Biochemist: The target is the HicB-like antitoxin of toxin-antitoxin system domain-containing protein from Methanomicrobia.

Target sequence: MSNLFISVDYCNSRYQRPIIFTALIREEAEGGYSIMSPELGVVSQGETIGEAKENIVEVVELYLESARDIGILEEVLADAGVDLKTVSDSIVLSEYVTTPLQASMA

Starting nanobody, numbered sequentially: DVQLQASGGGSVQAGGSLRLSCVASQNIAHMPVMGWYRQVPGSQRERVALILRGYTSYAGSVEGRFTISRDNAKNSIYLQMNNLKPEDSAVYYCRALYPKVYWGQGTQVTVSS

The predicted pose of the binder on its target:
């Protein structure tokens, strides 16, 4: 049985402001956990939920560092819903609300 | 764990070409960025080329001569190195970010005058 957990995680960005992002966690049928950031489109995994969280934080930090080095950091953050011109203590990529919805498989 | 196997290094005369390959043990389609780095003895490892979202970036010393590319079907990235110079001599490493940071073993490139 696959379980989905939703977590708000932090990243110590070399950008000097903490980045708050969403992590979607899924238990894999063969064991372990997959984890992804829907705002950034990055994925990771771990043997435990804690390890998966630690791993995706590392991936996010280096992904954003690489985007800065390439010169597309503003584009990457804008795609994630962030406007760097709006100053705050934290960069919050997006706000997700869960809502139950129904569709038919006719 | 991800294994990264770099190959394609060797000895070449200045002006020559080499193509490095880095093969991953897992599907690279989920890797947000991959890259090539190099290290000469007595120096820090330096960035040579990055590929992210189809964007590429190069160190100034190799721009116009090196091309990074990615083939998800072969779980590989490549570095085409043209017009090689003696100062390009180094051990070249590939790097990937899934599920965390991994480095390849390195492949030696030696360019003689």
């Amino acid at each position: 049985m696959s379980n989905l957990f939703i977590s708000v995680d932090y990243c110590n960005s070399r950008y000097q402001r903490p980045i708050i992002f969403t992590a979607l966690i899924r238990e894999e049928a063969e064991g372990g956990y997959s984890i992804m950031s829907p705002e950034l489109g990055v994925v990771s995994q771990g043997e435990t939920i804690g390890e998966a969280k630690e791993n995706i934080v590392e991936v996010v930090e280096l992904y954003l560092e690489s985007a800065r080095d390439i010169g597309i950091l503003e584009e990457v953050l804008a795609d994630a819903g962030v406007d760097l011109k709006t100053v705050s203590d934290s960069i919050v990529l997006s706000e997700y609300v869960t809502t139950p919805l129904q569709a038919s498989m006719a | 764990d991800v294994q990264l196997q770099a190959s394609g290094g060797g000895s070449v005369q200045a002006g020559g070409s080499l193509r490095l390959s880095c093969v991953a043990s897992q599907n690279i389609a989920h890797m947000p960025v991959m890259g090539w780095y190099r290290q000469v003895p007595g120096s820090q490892r330096e960035r040579v080329a990055l590929i992210l979202r189809g964007y590429t970036s190069y160190a100034g010393s190799v721009e116009g001569r090196f091309t990074i590319s990615r083939d998800n079907a072969k779980n590989s990235i490549y570095l085409q190195m043209n017009n090689l110079k003696p100062e390009d001599s180094a051990v070249y490493y590939c790097r990937a970010l899934y599920p965390k940071v991994y480095w390849g073993q390195g492949t030696q490139v030696t360019v003689s005058s």

Structural biologist: The structures and binding effects here are all computed and would need confirming by experiment.

Biochemist: The binder's Leu52, in CDR2, rests against the target's Tyr63, Ser66, Ala67 and Ile70. Is the Leu52 to Gly variant a stronger binder than the starting design?

Structural biologist: No, it is predicted to be weaker, with no reliable pose. Glycine has no side chain, so it probably leaves this largely nonpolar helical patch uncovered.

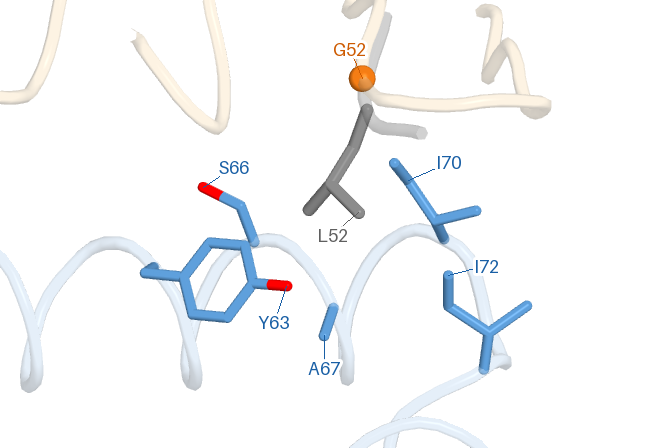
Leu52 to Gly, laid onto the earlier pose near the target's Tyr63, Ser66, Ala67 and Ile70, with the old side chain gray, the new residue orange and target residues blue. Only one of the repeated predictions is pictured each time, with dashes for its possible hydrogen bonds; the text follows the consensus of the predictions, so the two can differ.

Biochemist: Next come Leu52 to Phe, Tyr98 to Asn and Val101 to Ala. In CDR3, Tyr98 touches the target's Val43 and Ser44 and hydrogen-bonds to Gln45, while Val101 meets Glu58 and Leu62. Would this variant outcompete the starting design?

Structural biologist: It would plausibly lose, the prediction says. Its placement is uncertain, so no single replacement can be blamed.

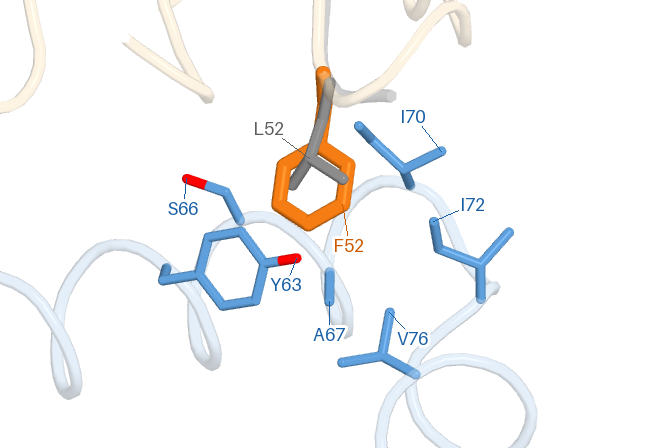
Leu52 to Phe beside the target's Tyr63, Ala67, Ile70 and Ile72.

Biochemist: In CDR1, Pro32 touches the target's Tyr63, and Val33 its Ser66. How would you classify Pro32 to Leu, Val33 to His and Leu52 to Ile together?

Structural biologist: Neutral for predicted affinity. With no trustworthy pose to explain that, the starting design stays.

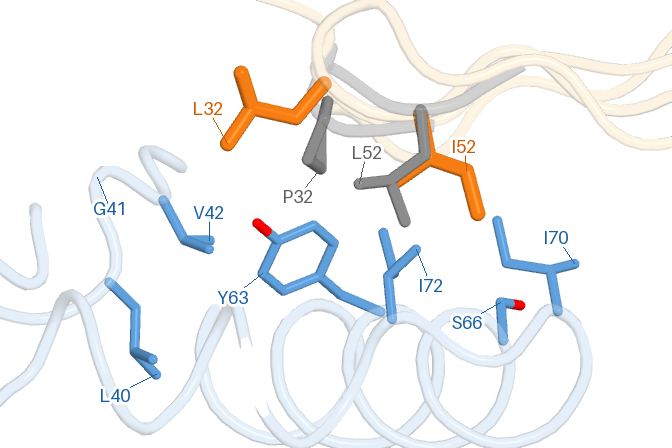
Leu52 to Ile and Pro32 to Leu near the target's Val42, Tyr63 and Ile70.

Biochemist: Leu97, in CDR3, lies against the target's Leu62. If the binder carried Leu52 to Ile, Leu97 to Ile and Tyr98 to Val, would binding get stronger?

Structural biologist: No, it is expected to weaken. All three new residues branch close to the backbone and may fit less easily, but the pose is too uncertain to tell.

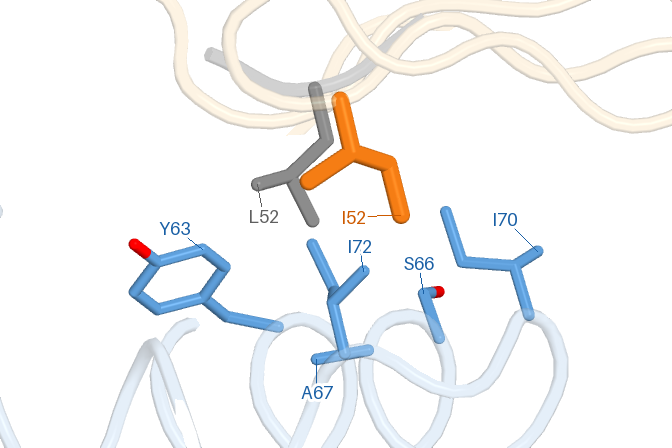
Leu52 to Ile beside the target's Tyr63, Ser66, Ala67 and Ile70.

Biochemist: Tyr55, in CDR2, touches the target's Ile72 and hydrogen-bonds to Glu75. What do Tyr55 to Ile and Leu97 to Tyr do to the strength of the complex?

Structural biologist: Nothing notable in the prediction, so neither is kept. Ile55 retains Ile72 but loses the Glu75 bond, while Tyr97 retains Leu62 and hydrogen-bonds to Ser66. Gains and losses may cancel.

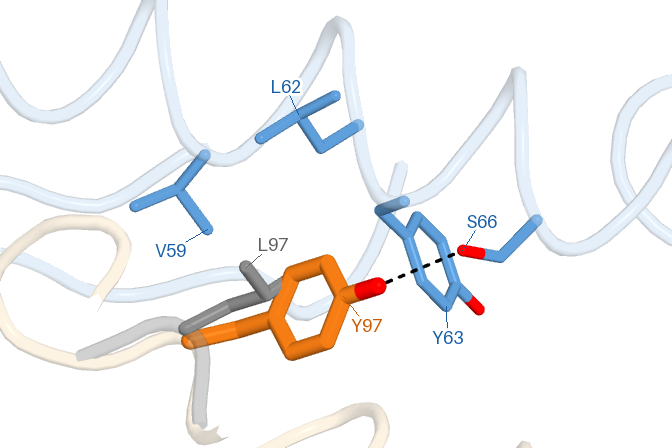
Leu97 to Tyr near the target's Val59, Leu62, Tyr63 and Ser66.

Biochemist: Does Val101 to Asp alone, beside the target's Glu58 and Leu62, do anything to binding?

Structural biologist: Yes, it greatly strengthens predicted binding, making this the best design so far. Asp101 keeps Leu62 and forms a backbone hydrogen bond with Glu58, and the binder's Val33, Arg53 and Leu97 settle against Tyr63. Yet it also puts two negative charges close together, so the local contacts don't readily explain the gain.

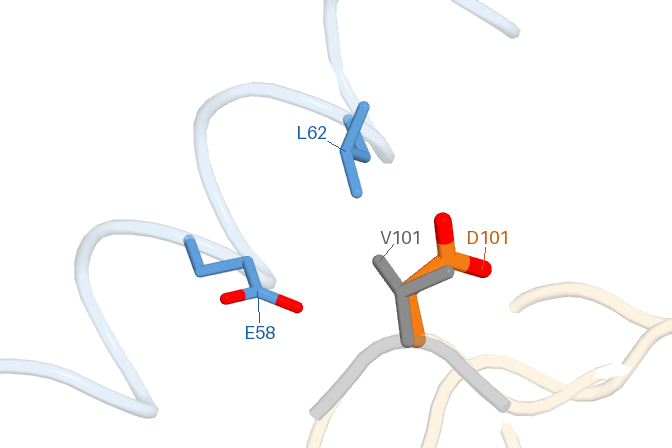
Val101 to Asp beside the target's Glu58 and Leu62.

Biochemist: Pro99, in CDR3, touches the target's Ser44 and Gln45, with a backbone hydrogen bond to Ser44. Is a variant with Pro99 to Leu, plus Pro32 to Leu beside Tyr63, stronger than the best design so far?

Structural biologist: Yes, it is modelled as stronger, and both replacements carry forward. Leu99 keeps proline's contacts and adds Val43, while Leu32 adds Val42. Fuller nonpolar coverage of this target strand may help, though the credit can't be divided.

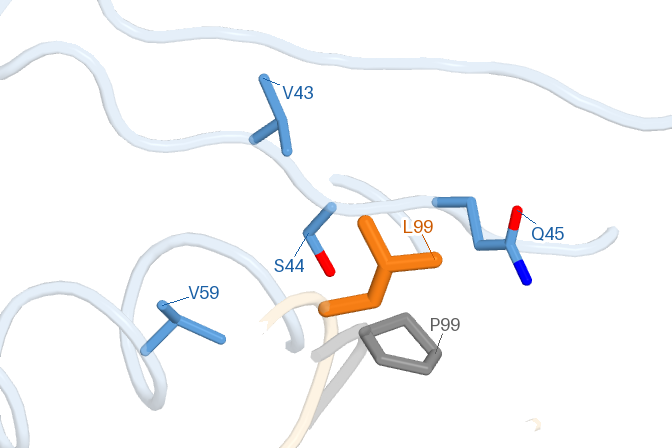
Pro99 to Leu near the target's Val43, Ser44 and Gln45.

Biochemist: Arg53, in CDR2, now hydrogen-bonds to the target's Tyr63, touches Val76 and forms salt bridges with Glu75 and Asp79. Would Arg53 to Leu outcompete the best design so far?

Structural biologist: No, it is expected to lose. Leucine only grazes Tyr63 and Val76. This spot probably suits arginine's reach and charged, hydrogen-bonding tip.

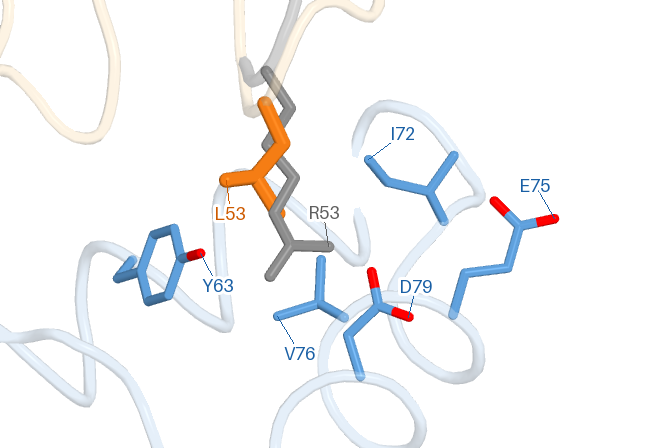
Arg53 to Leu near the target's Tyr63, Glu75, Val76 and Asp79.

Biochemist: Leu50, in CDR2, touches the target's Ile70, Leu52 covers its usual helical patch, and Tyr98 now rests on Val43. Are Leu50 to Ala, Leu52 to Ile and Tyr98 to Arg together enhancing, neutral or detrimental?

Structural biologist: Neutral, as computed, and they aren't kept. Ala50 and Arg98 make only faint contact, while Ile52 trades Tyr63 and Ala67 for Ile72. The binder's Arg47 gains contact with Ile70, which may compensate.

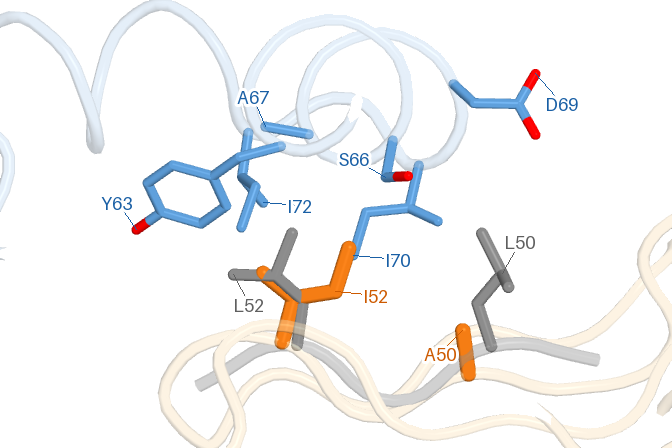
Leu52 to Ile and Leu50 to Ala near the target's Ser66, Ile70 and Ile72.

Biochemist: Leu99 lies along the target's Val43, Ser44 and Gln45. With Leu99 to Asp, would binding get stronger?

Structural biologist: No, predicted binding stays about the same, so leucine remains. Aspartate keeps Val43 and the Ser44 backbone bond, and hydrogen-bonds to Gln45. A polar contact can apparently stand in for some packing here.

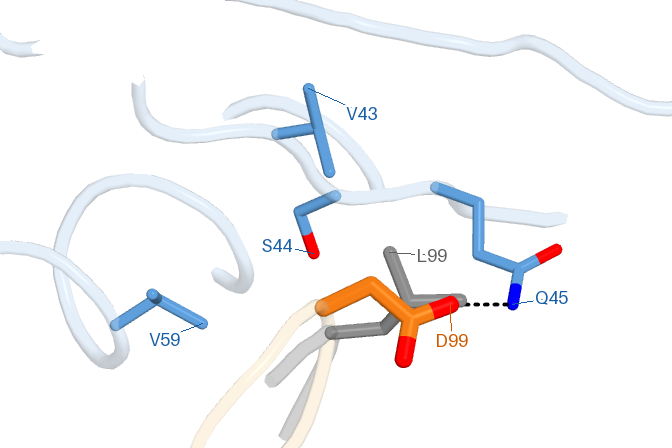
Leu99 to Asp beside the target's Val43, Ser44 and Gln45.

Biochemist: Val33 touches the target's Ser66, and Leu97 now nestles among Val59, Leu62 and Tyr63. What do Val33 to Leu and Leu97 to Trp do to the complex?

Structural biologist: They weaken it greatly in the prediction. Leu33 hardly reaches Ser66, and Trp97 exchanges Tyr63 for Glu58. The larger side chains may disturb the fit against the helix, though neither is tested alone.

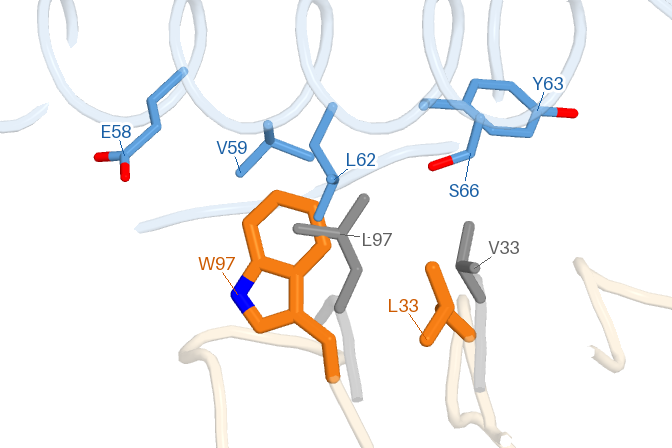
Leu97 to Trp and Val33 to Leu near the target's Glu58, Leu62, Tyr63 and Ser66.

Biochemist: At those same sites, take Val33 to Gln and Leu97 to Ile, along with Tyr98 to Leu beside the target's Val43. Do they do anything to binding?

Structural biologist: Yes, computed binding is much weaker. Gln33 hydrogen-bonds to Ser66, but the binder's Arg95 loses its bond there. Ile97 keeps only Leu62, and Leu98 just brushes Val43 and Val59. Thinner nonpolar packing is a plausible cause.

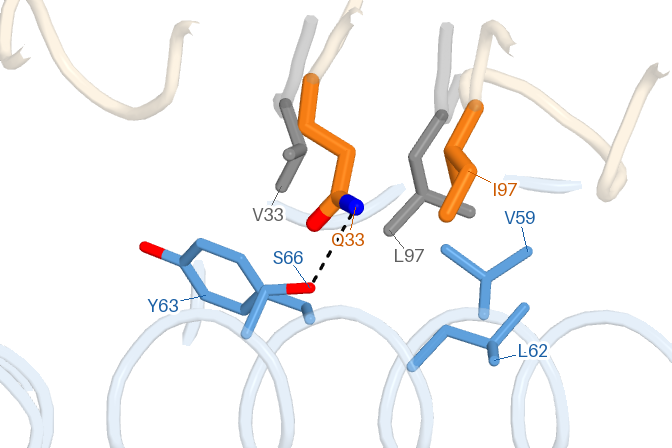
Leu97 to Ile and Val33 to Gln near the target's Val59, Leu62, Tyr63 and Ser66.

Biochemist: Tyr55 still touches the target's Ile72 and hydrogen-bonds to Glu75. Is the Tyr55 to Asp variant stronger than the best design so far?

Structural biologist: No, it is predicted to be equivalent and isn't kept. Aspartate gives up both contacts and sits near Glu75's like charge, suggesting that this position contributes little.

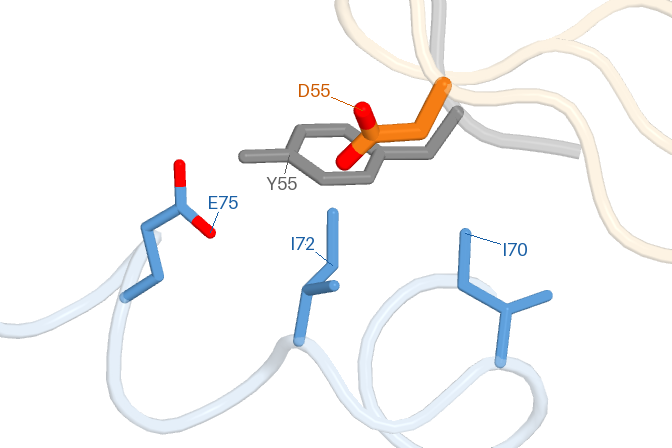
Tyr55 to Asp near the target's Ile70, Ile72 and Glu75.

Biochemist: Leu52 covers the target's helix, Leu99 lines its strand, and Asp101 now touches just Leu62. Would Leu52 to Phe, Leu99 to Ile and Asp101 to Phe outcompete the best design so far?

Structural biologist: No, that variant is expected to lose badly. The old contacts persist and Phe52 adds Ile72, though the binder's Arg95 loses its Ser66 bond. That explains little. Removing Asp101 is one suspect, given its earlier effect.

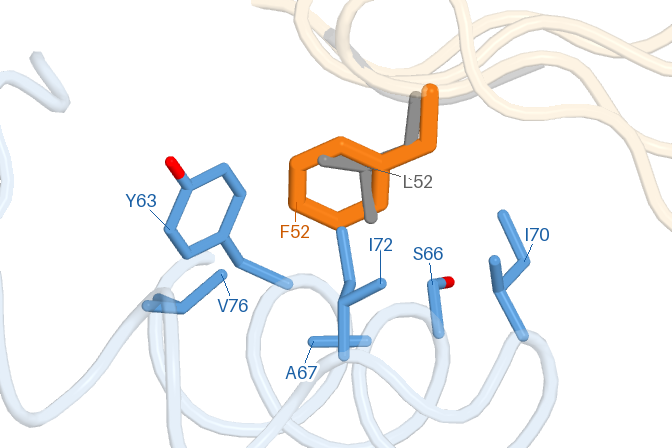
Leu52 to Phe among the target's Tyr63, Ser66, Ala67, Ile70 and Ile72.

Biochemist: Leu32 touches the target's Val42 and Tyr63, Tyr55 meets Ile72 and Glu75, and Ser57 in CDR2 touches Ile70. How would you classify Leu32 to Pro, Tyr55 to Ile and Ser57 to Asp together?

Structural biologist: Enhancing, by prediction, and all three carry forward. Pro32 keeps only Tyr63, Ile55 skims Ile70 and Ile72, and Asp57 stays on Ile70. The binder's Arg53 swaps its salt bridges for a hydrogen bond to the target's Leu40 backbone, and Val33 regains Tyr63. The benefit may lie in that rearrangement.

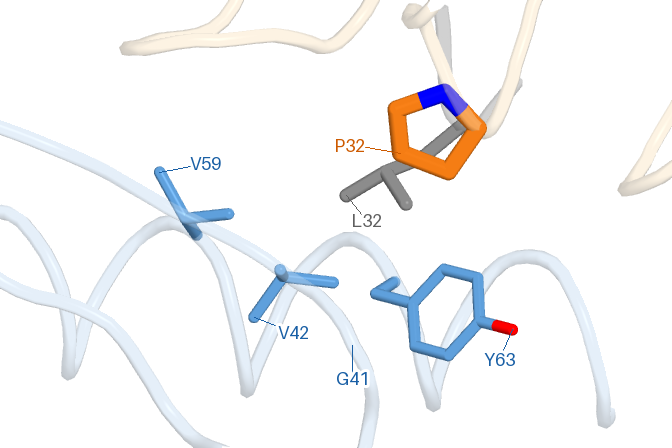
Leu32 to Pro near the target's Gly41, Val42 and Tyr63.

Biochemist: Pro32 is back against the target's Tyr63, and Leu99 still spans Val43 to Gln45. With Pro32 to Arg and Leu99 to Phe, would binding get stronger?

Structural biologist: No, it weakens in the model. Phe99 keeps leucine's contacts. Arg32 hydrogen-bonds to the target's Leu40 and Gly41 backbone, while the binder's Arg53 loses its Leu40 and Tyr63 bonds and returns to Asp79. The arginines may be competing for one site.

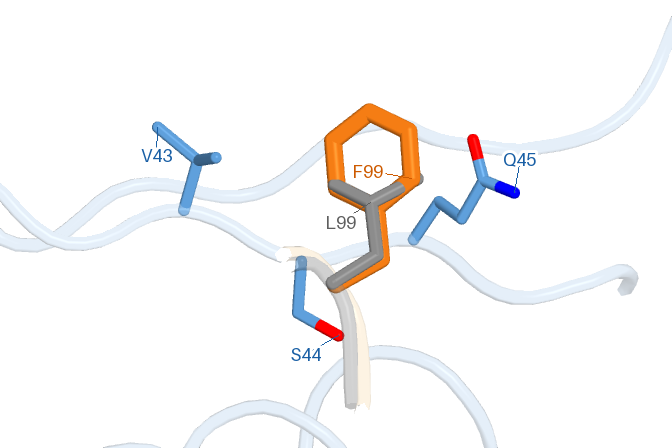
Leu99 to Phe beside the target's Val43, Ser44 and Gln45.

Biochemist: Which design comes out best overall?

Structural biologist: The one carrying Tyr55 to Ile, Ser57 to Asp, Pro99 to Leu and Val101 to Asp. It is predicted to bind far better than the start, with a confidently modelled interface.

Final sequence: DVQLQASGGGSVQAGGSLRLSCVASQNIAHMPVMGWYRQVPGSQRERVALILRGITDYAGSVEGRFTISRDNAKNSIYLQMNNLKPEDSAVYYCRALYLKDYWGQGTQVTVSS

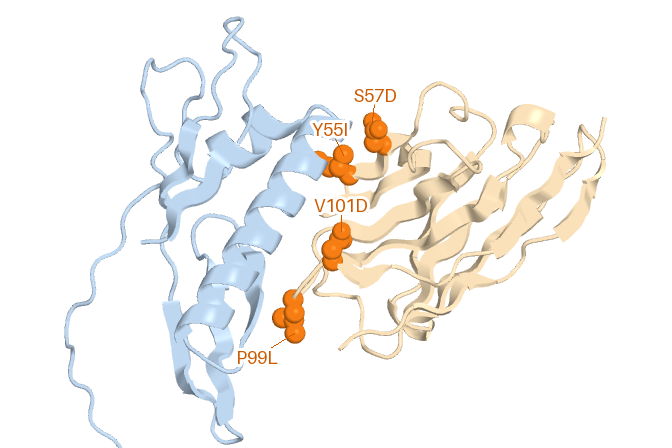
The whole final complex, with the target pale blue, the binder pale orange and side chains that differ from the start as orange spheres.

Biochemist: What does this target want from a binder?

Structural biologist: The predictions favor moderately sized nonpolar side chains along its helical face: the binder's Leu52 against Tyr63, Ala67 and Ile70, Leu97 among Val59, Leu62 and Tyr63, and compact Pro32 and Val33 beside Tyr63. Around these, they favor Arg53 hydrogen-bonding to Tyr63 and the Leu40 and Gly41 backbone, and Arg95 reaching Ser66. Position 99 holds a backbone bond to the target's Ser44, with leucine or aspartate serving about equally. Aspartate at 101 gives the clearest single gain, for reasons that remain unclear, while position 55 is tolerant.

They disfavor glycine at 52 and leucine at 53. Phenylalanine at 52, tryptophan or isoleucine at 97 and arginine at 32 also warrant caution, though each appears only alongside other replacements.